The target is a bacterial cupin type-2 domain-containing protein.

Target sequence: MRRIITGHNSEGKSVVKIDDGPSRSVGEEVGGLFEIWSTDDSSVDSTDSIDRADTDIVLSPSPGGSKFRYFRINPTPEGIPAEMLEELAAQAFQSIGAEHERVDTTRHPTMHKTKTIDYIILLEGDVTLLLDDDEVKLQPFDVVVQRGTNHAWINNGSEPALFIAVLIDANIKE

Starting minibinder sequence: SRAVRRAINRYRRVARGADHVPRALLRRYLAKLLKFAEYAADPNPPFFPAYEEAVKILAQFFINDIEKRRRRARRRRRR

A model of the two together, with the target as the first chain:
Amino acid sequence: MRRIITGHNSEGKSVVKIDDGPSRSVGEEVGGLFEIWSTDDSSVDSTDSIDRADTDIVLSPSPGGSKFRYFRINPTPEGIPAEMLEELAAQAFQSIGAEHERVDTTRHPTMHKTKTIDYIILLEGDVTLLLDDDEVKLQPFDVVVQRGTNHAWINNGSEPALFIAVLIDANIKE
Amino acid sequence: SRAVRRAINRYRRVARGADHVPRALLRRYLAKLLKFAEYAADPNPPFFPAYEEAVKILAQFFINDIEKRRRRARRRRRR
């Protein structure tokens, strides 16, 4: 995973500021988050040189902010007891500050919702998008717009699934 | 199971040096690991690789949490 972040030099000319891997990663044990870029209200200014993705990873952006990342979802081991699966999901979401975003897990332990609009592309894998009352089997390069909706990503395959996503802080009405 | 014992012992070593984490939380983490280990203790069913993998994943989450807390504690002391 390579990220190229552009900016301006002291003469005001366009240049590459960062050409490297993700700024941080977490949760590789279950797939992982791989951070590309982050903005908040103060960082929208194009002269801001701070790499705000270089911080402890949380799922959701700050108020007025955004997060741009890869995320990977490993297959769930078959035959695992429901109690173990629940504990693994709880710990995965806690590890990224998202324990409170698991609101209704009736259909799956990883069901969650965020106060965001998300632009999501499946890059690789065999995945079902699980909603409260629907499910959608995805193919690579299918796009999803999450509008603060309760969902889970179900890996139907034997290999990791890979996504790219932008999460944009939004006013989500209940 | 050797892999399960190895994972829990690795957790114990990290927890032993974790003065920055409440003792009650470290005990709860260990209790959860030991409960998962009970599921992995039967040597016969075909599900044992899945149980062993689950124990390893959970141990790594707890270790990562301890290390994250250590980094945050060190940053606060430098201020």

Every structure and binding outcome described here comes from computation rather than experiment.

## L58I/F61T/R75H

With L58I/F61T/R75H, predicted binding falls below that of the parent sequence, here the starting design. On the binder's third helix, F61 lies across the target's V30, Q91, A92 and S95, whereas the small, polar threonine reaches only E29 and Q91. I58 exchanges the target's Q91 for M84, and H75 gives up the salt bridge to the target's D56. Lost burial and lost charge pairing could both matter, and the mutations are not carried forward.

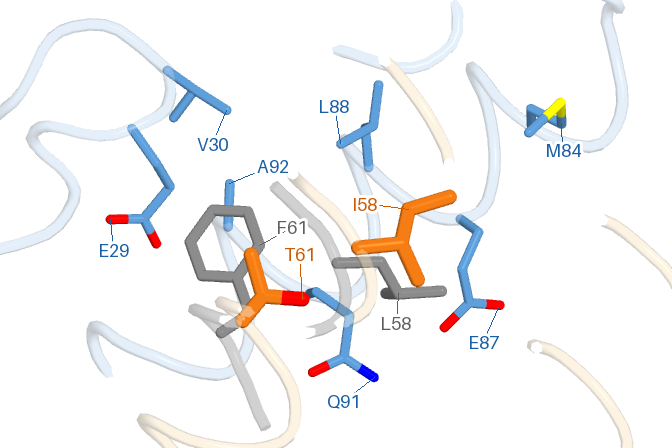
F61T and L58I near target residues E29, V30, L88 and Q91, with old side chains gray, new ones orange and the target's residues blue. Here and below, any dashes link polar atoms that lie close in one sampled model; the text counts only contacts that most of the models share.

## I57F

The binder bearing I57F is predicted to engage the target far less tightly than the parent sequence. I57, on helix 3, touches the target's E29 and L88, but phenylalanine keeps only E29. Nearby, the binder's Q60 loses the target's E29 and F61 loses V30. The ring is probably too bulky here and unsettles its neighbors.

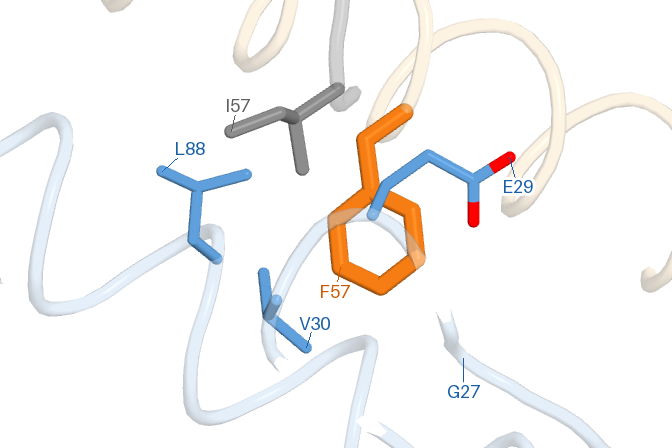
I57F beside the target's E29, V30 and L88.

## L58I

The L58I form is expected to grip about as tightly as the parent sequence, which stays unchanged. Isoleucine still rests against the target's E87 and L88, though it no longer reaches Q91. Either aliphatic shape seems to serve, suggesting that the first mutant's loss came from F61T, R75H or the combination.

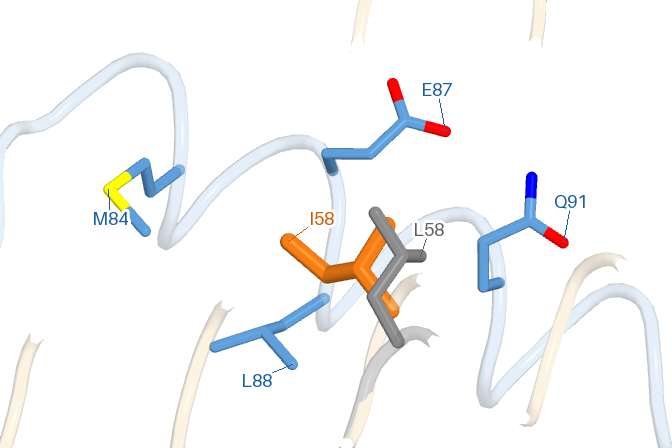
L58I with the target's M84, E87, L88 and Q91.

## I57T/F61L/R72E

I57T/F61L/R72E comes out neutral for predicted affinity and is not adopted. Threonine, branched like isoleucine, preserves the contacts with the target's E29 and L88. L61 retains only the target's Q91, and E72 replaces a salt bridge to the target's D56 with a like-charge pairing. Unless the effects offset one another, neither the ring at 61 nor that salt bridge is essential.

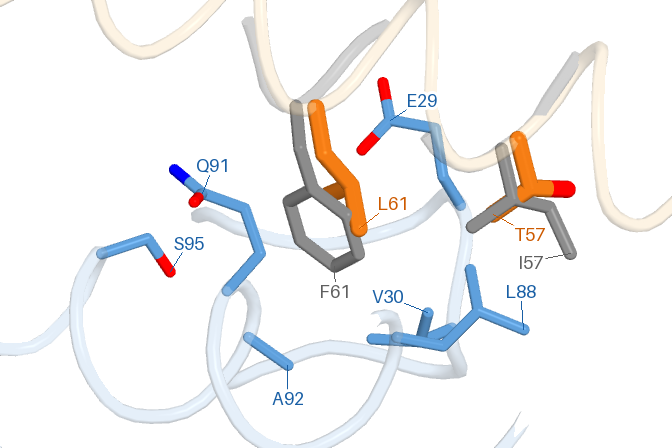
F61L and I57T facing the target's E29, V30, L88 and Q91.

## K32N/F36V/R75Y

For predicted binding, K32N/F36V/R75Y is very harmful. The mutant cannot be placed on the target with confidence, so its contacts are unknown. In the parent sequence, helix 2 uses K32 to pair with the target's E87 and F36 to cover M84, E87 and L88, while R75 on helix 3 pairs with D56. Removing both charges and the ring plausibly takes away too much at once.

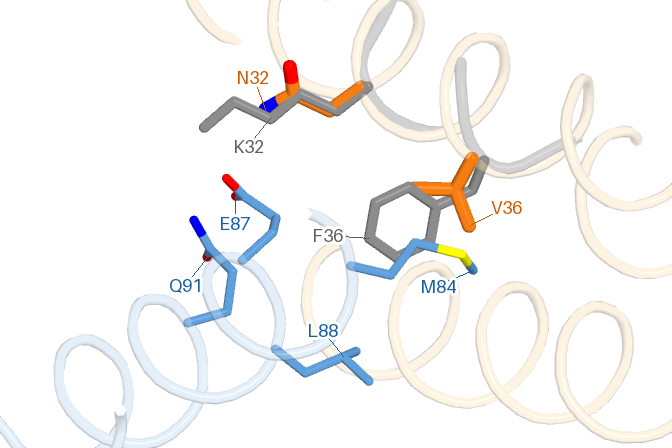
F36V and K32N, with the mutant laid onto the parent sequence's pose, near the target's M84, E87 and L88.

## A50I

A50I moves predicted binding downward. The alanine, on helix 3, sits against P77 in a target loop. Isoleucine keeps that contact and adds the target's I80, while the binder's R71 gains a salt bridge to D56. These gains do not explain the loss; perhaps a branched side chain fits awkwardly so close to the loop.

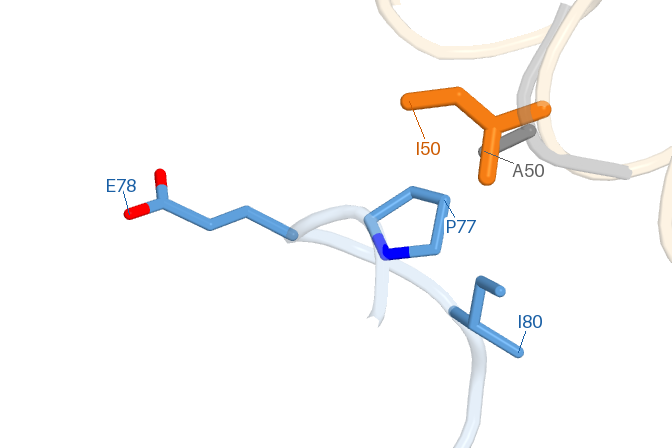
A50I next to the target's P77, E78 and I80.

## K35Y/F36Y/Y39M

Carrying K35Y/F36Y/Y39M, the binder is modelled as engaging about as tightly as the parent sequence, which is retained. On helix 2, Y35 replaces the salt bridge to the target's E83 with a hydrogen bond. Y36 stays over the target's M84 and E87, trading L88 for E83. M39 keeps the target's P81 but loses M84 and the hydrogen bond to E83. This face seems adaptable, perhaps because a ring remains at 36 and E83 still has a partner.

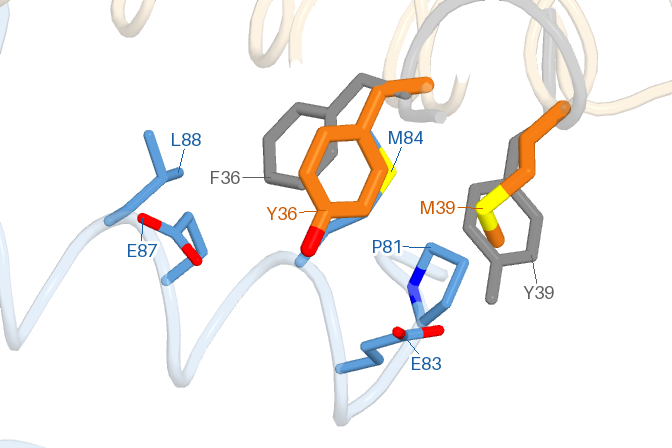
F36Y and Y39M along the target's P81, E83, M84 and E87.

## F62S

The F62S form has a much weaker predicted grip. F62, on helix 3, leans on the target's Q91, whereas serine makes no lasting contact, and the neighboring F61 loses the target's S95. The ring probably both covers the glutamine and helps seat this stretch of helix.

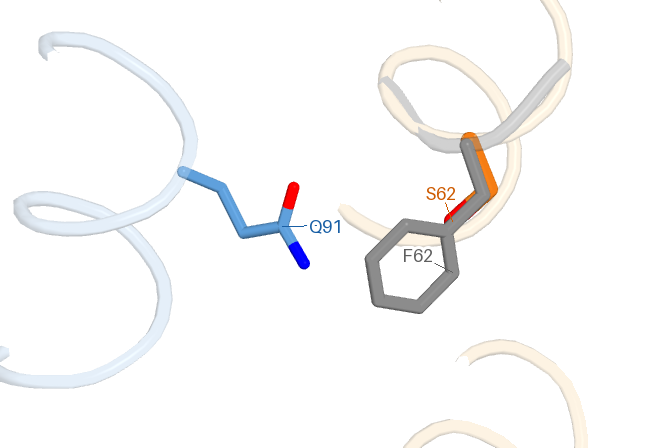
F62S opposite the target's Q91.

## N64D

N64D registers as neutral for computed affinity and is not kept. The binder's asparagine donates a hydrogen bond to the target's E29, while aspartate puts a like charge beside it. The apparent tolerance suggests an exposed site where water softens the repulsion, though a new contact between the binder's F47 and the target's E78 may compensate.

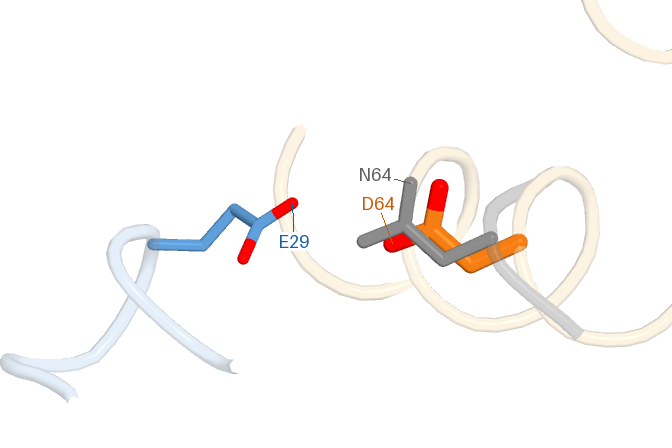
N64D beside the target's E29.

## F36I/Y51M/I57V

F36I/Y51M/I57V does severe damage to predicted binding. I36 keeps the target's M84 and E87 but misses L88. Y51, on helix 3, lies along the target's G79, I80 and P81, whereas methionine touches P81 and M84. V57 preserves the isoleucine's contacts, so the missing rings are the likelier cause, though neither is tested alone.

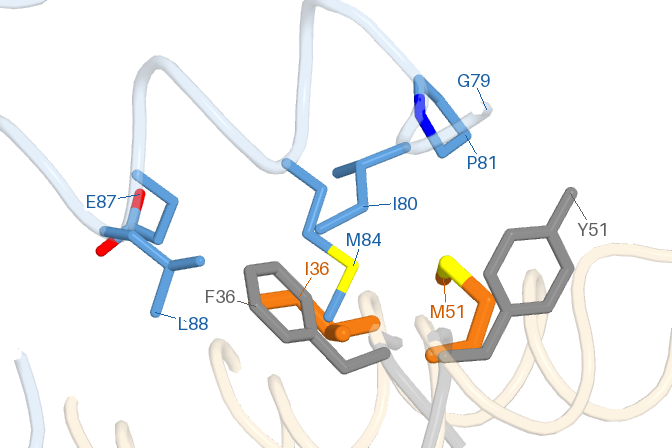
Y51M and F36I against the target's G79, I80, P81, M84 and L88.

## F62Y

With F62Y, predicted binding goes up, and this mutant becomes the parent sequence. The ring still lies against the target's Q91, and its new hydroxyl hydrogen-bonds to the target's E87. Tyrosine thus appears to preserve the cover that serine lost while supplying a donor to a nearby carboxylate.

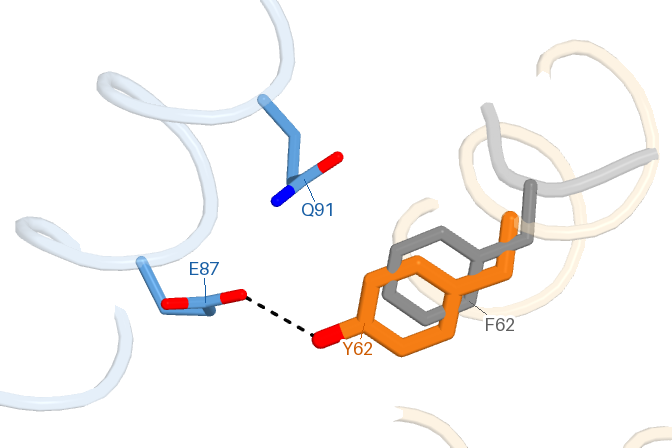
F62Y with the target's E87 and Q91.

## F61T/Y62F/K68Y

The binder with F61T/Y62F/K68Y is expected to engage far less tightly than the new parent sequence. Reverting position 62 removes the hydrogen bond to the target's E87. T61 hydrogen-bonds to the target's E29 and keeps Q91, but abandons V30, A92 and S95. Y68 meets the target's D56, where lysine only grazed S95. The binder's Y51 also loses a hydrogen bond to the target's G79 backbone. The reversion presumably explains part of the drop, and both mutants containing T61 have now fared poorly.

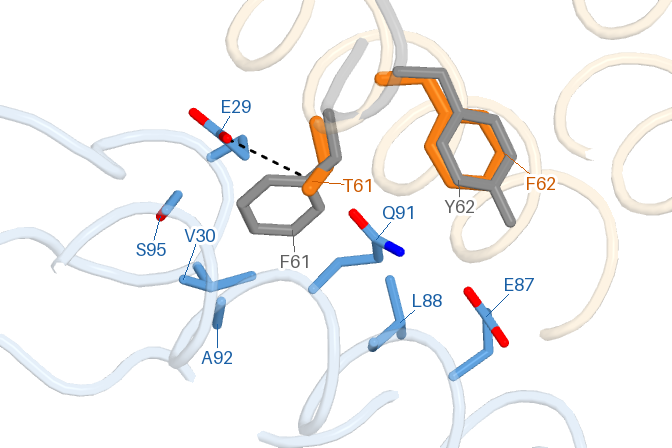
F61T and Y62F near the target's E29, V30, E87, Q91 and S95.

## Y29R/A54V/F61L

The Y29R/A54V/F61L form is predicted to grip more tightly and becomes the parent sequence. On helix 2, the binder's Y29 only brushed the target's Q91 and Q94, whereas arginine hydrogen-bonds to Q91. On helix 3, V54 extends the alanine's contact with the target's M84 to include I80. L61 covers less than phenylalanine did, touching the target's E29 and Q91. The added hydrogen bond and fuller hydrophobic packing are plausible contributors, but no mutation can be credited individually.

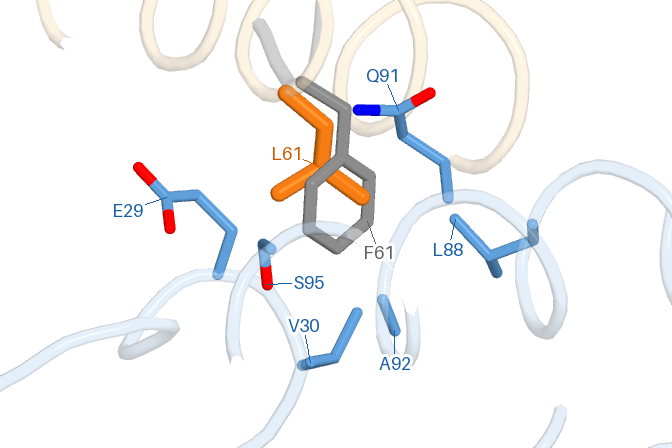
F61L among the target's E29, V30, L88, Q91, A92 and S95.

## A24S

A24S is neutral for predicted affinity and is left behind. Neither alanine nor serine at this helix 2 position makes a persistent target contact, so the hydroxyl has no evident partner.

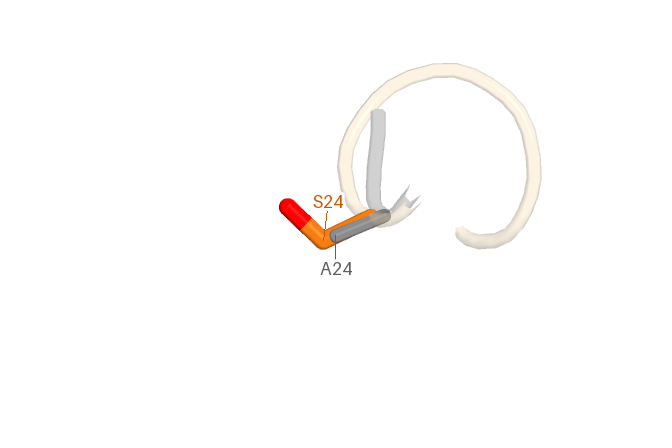
A24S, with no target residue close enough to draw.

## K35R

For modelled binding, K35R makes little difference, and lysine stays. Both side chains form a salt bridge from helix 2 to the target's E83, so their different shapes seem unimportant.

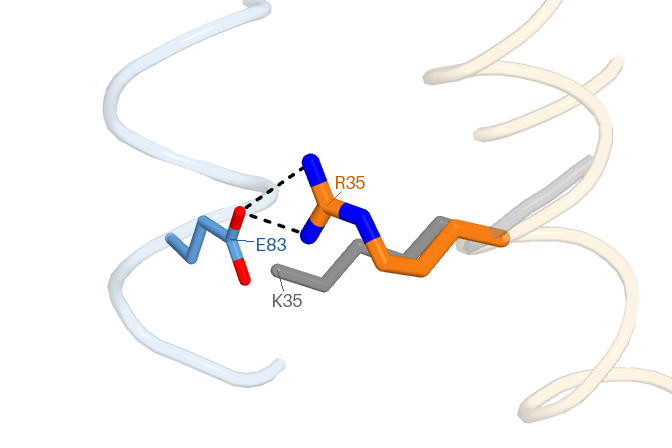
K35R facing the target's E83.

## L26V

With L26V, predicted binding holds level, and the parent sequence stands. This helix 2 position has no regular contact with the target before or after, and the binder appears to accept the shorter side chain.

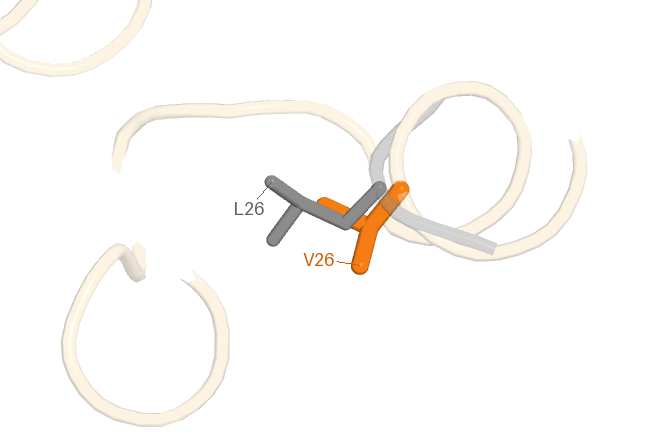
L26V, with no target residue within drawing range.

## N9D/L34E/A50S

The binder bearing N9D/L34E/A50S is computed to engage much less tightly than the parent sequence. Positions 9 and 34, on helices 1 and 2, stay clear of the target, while S50 only skims its P77 and I80. The binder's L61 and N64 both lose the target's E29. Serine may suit the proline less well than alanine does. The new acids could also disturb the binder's fold or disfavor this acidic target surface.

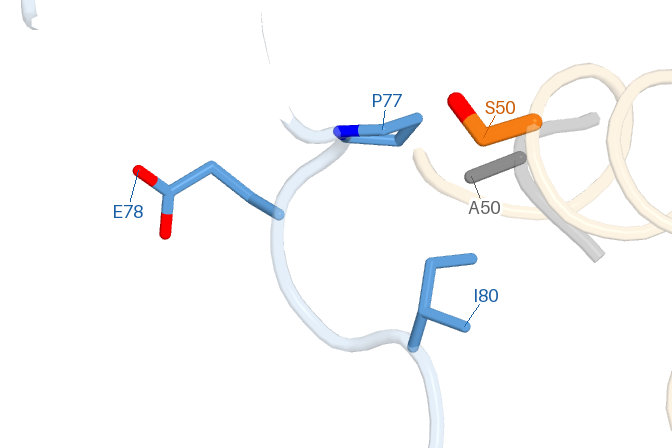
A50S near the target's P77, E78 and I80.

## A50V

The A50V form has a weaker predicted grip and is not retained. Like isoleucine, valine touches the target's P77 and I80, but here the binder's Y51 loses I80 and L61 loses the target's E29. Both branched replacements fare worse than alanine, suggesting that extra bulk interferes with the fit against this loop.

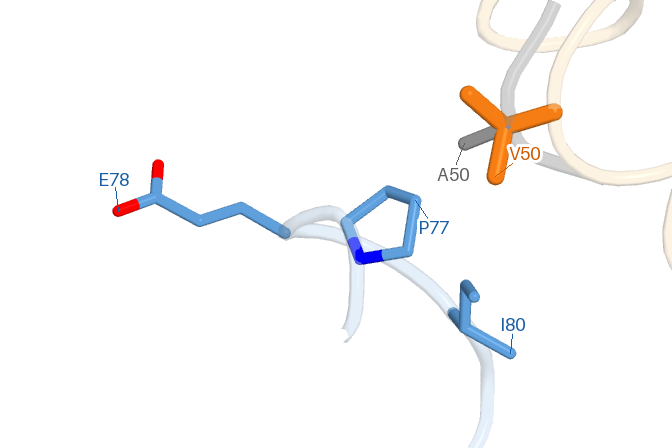
A50V beside the target's P77, E78 and I80.

## The final design

The best design overall is Y29R/A54V/F61L/F62Y, with better predicted binding than the start and a confidently modelled interface.

Final sequence: SRAVRRAINRYRRVARGADHVPRALLRRRLAKLLKFAEYAADPNPPFFPAYEEVVKILAQLYINDIEKRRRRARRRRRR

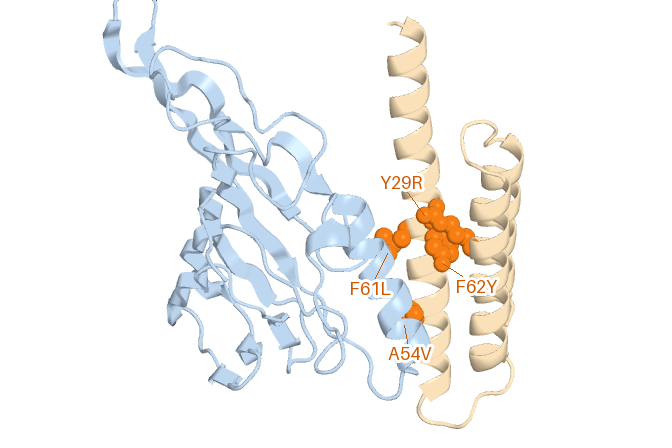
The whole final complex, with the target pale blue, the binder pale orange and side chains that differ from the start as orange spheres.

The predictions favor a binder whose second and third helices cover the target's P77–P81 loop and the following helix, especially M84, E87, L88 and Q91. The clearest preference is tyrosine at binder position 62, covering Q91 and hydrogen-bonding to E87. Rings at 36 and 51 look worth keeping, although they were removed only alongside other changes. The hydrophobic center suits moderate side chains: valine at 54, isoleucine at 57, and leucine or isoleucine at 58, with leucine or phenylalanine at 61.

Around that center, the favored design pairs K32 with the target's E87, lysine or arginine at 35 with E83, and R29 with Q91. The outlying polar contacts from binder positions 64 and 72 appear more negotiable. The predictions argue against anything bulkier than alanine at 50, phenylalanine at 57, serine at 62 and, less certainly, threonine at 61.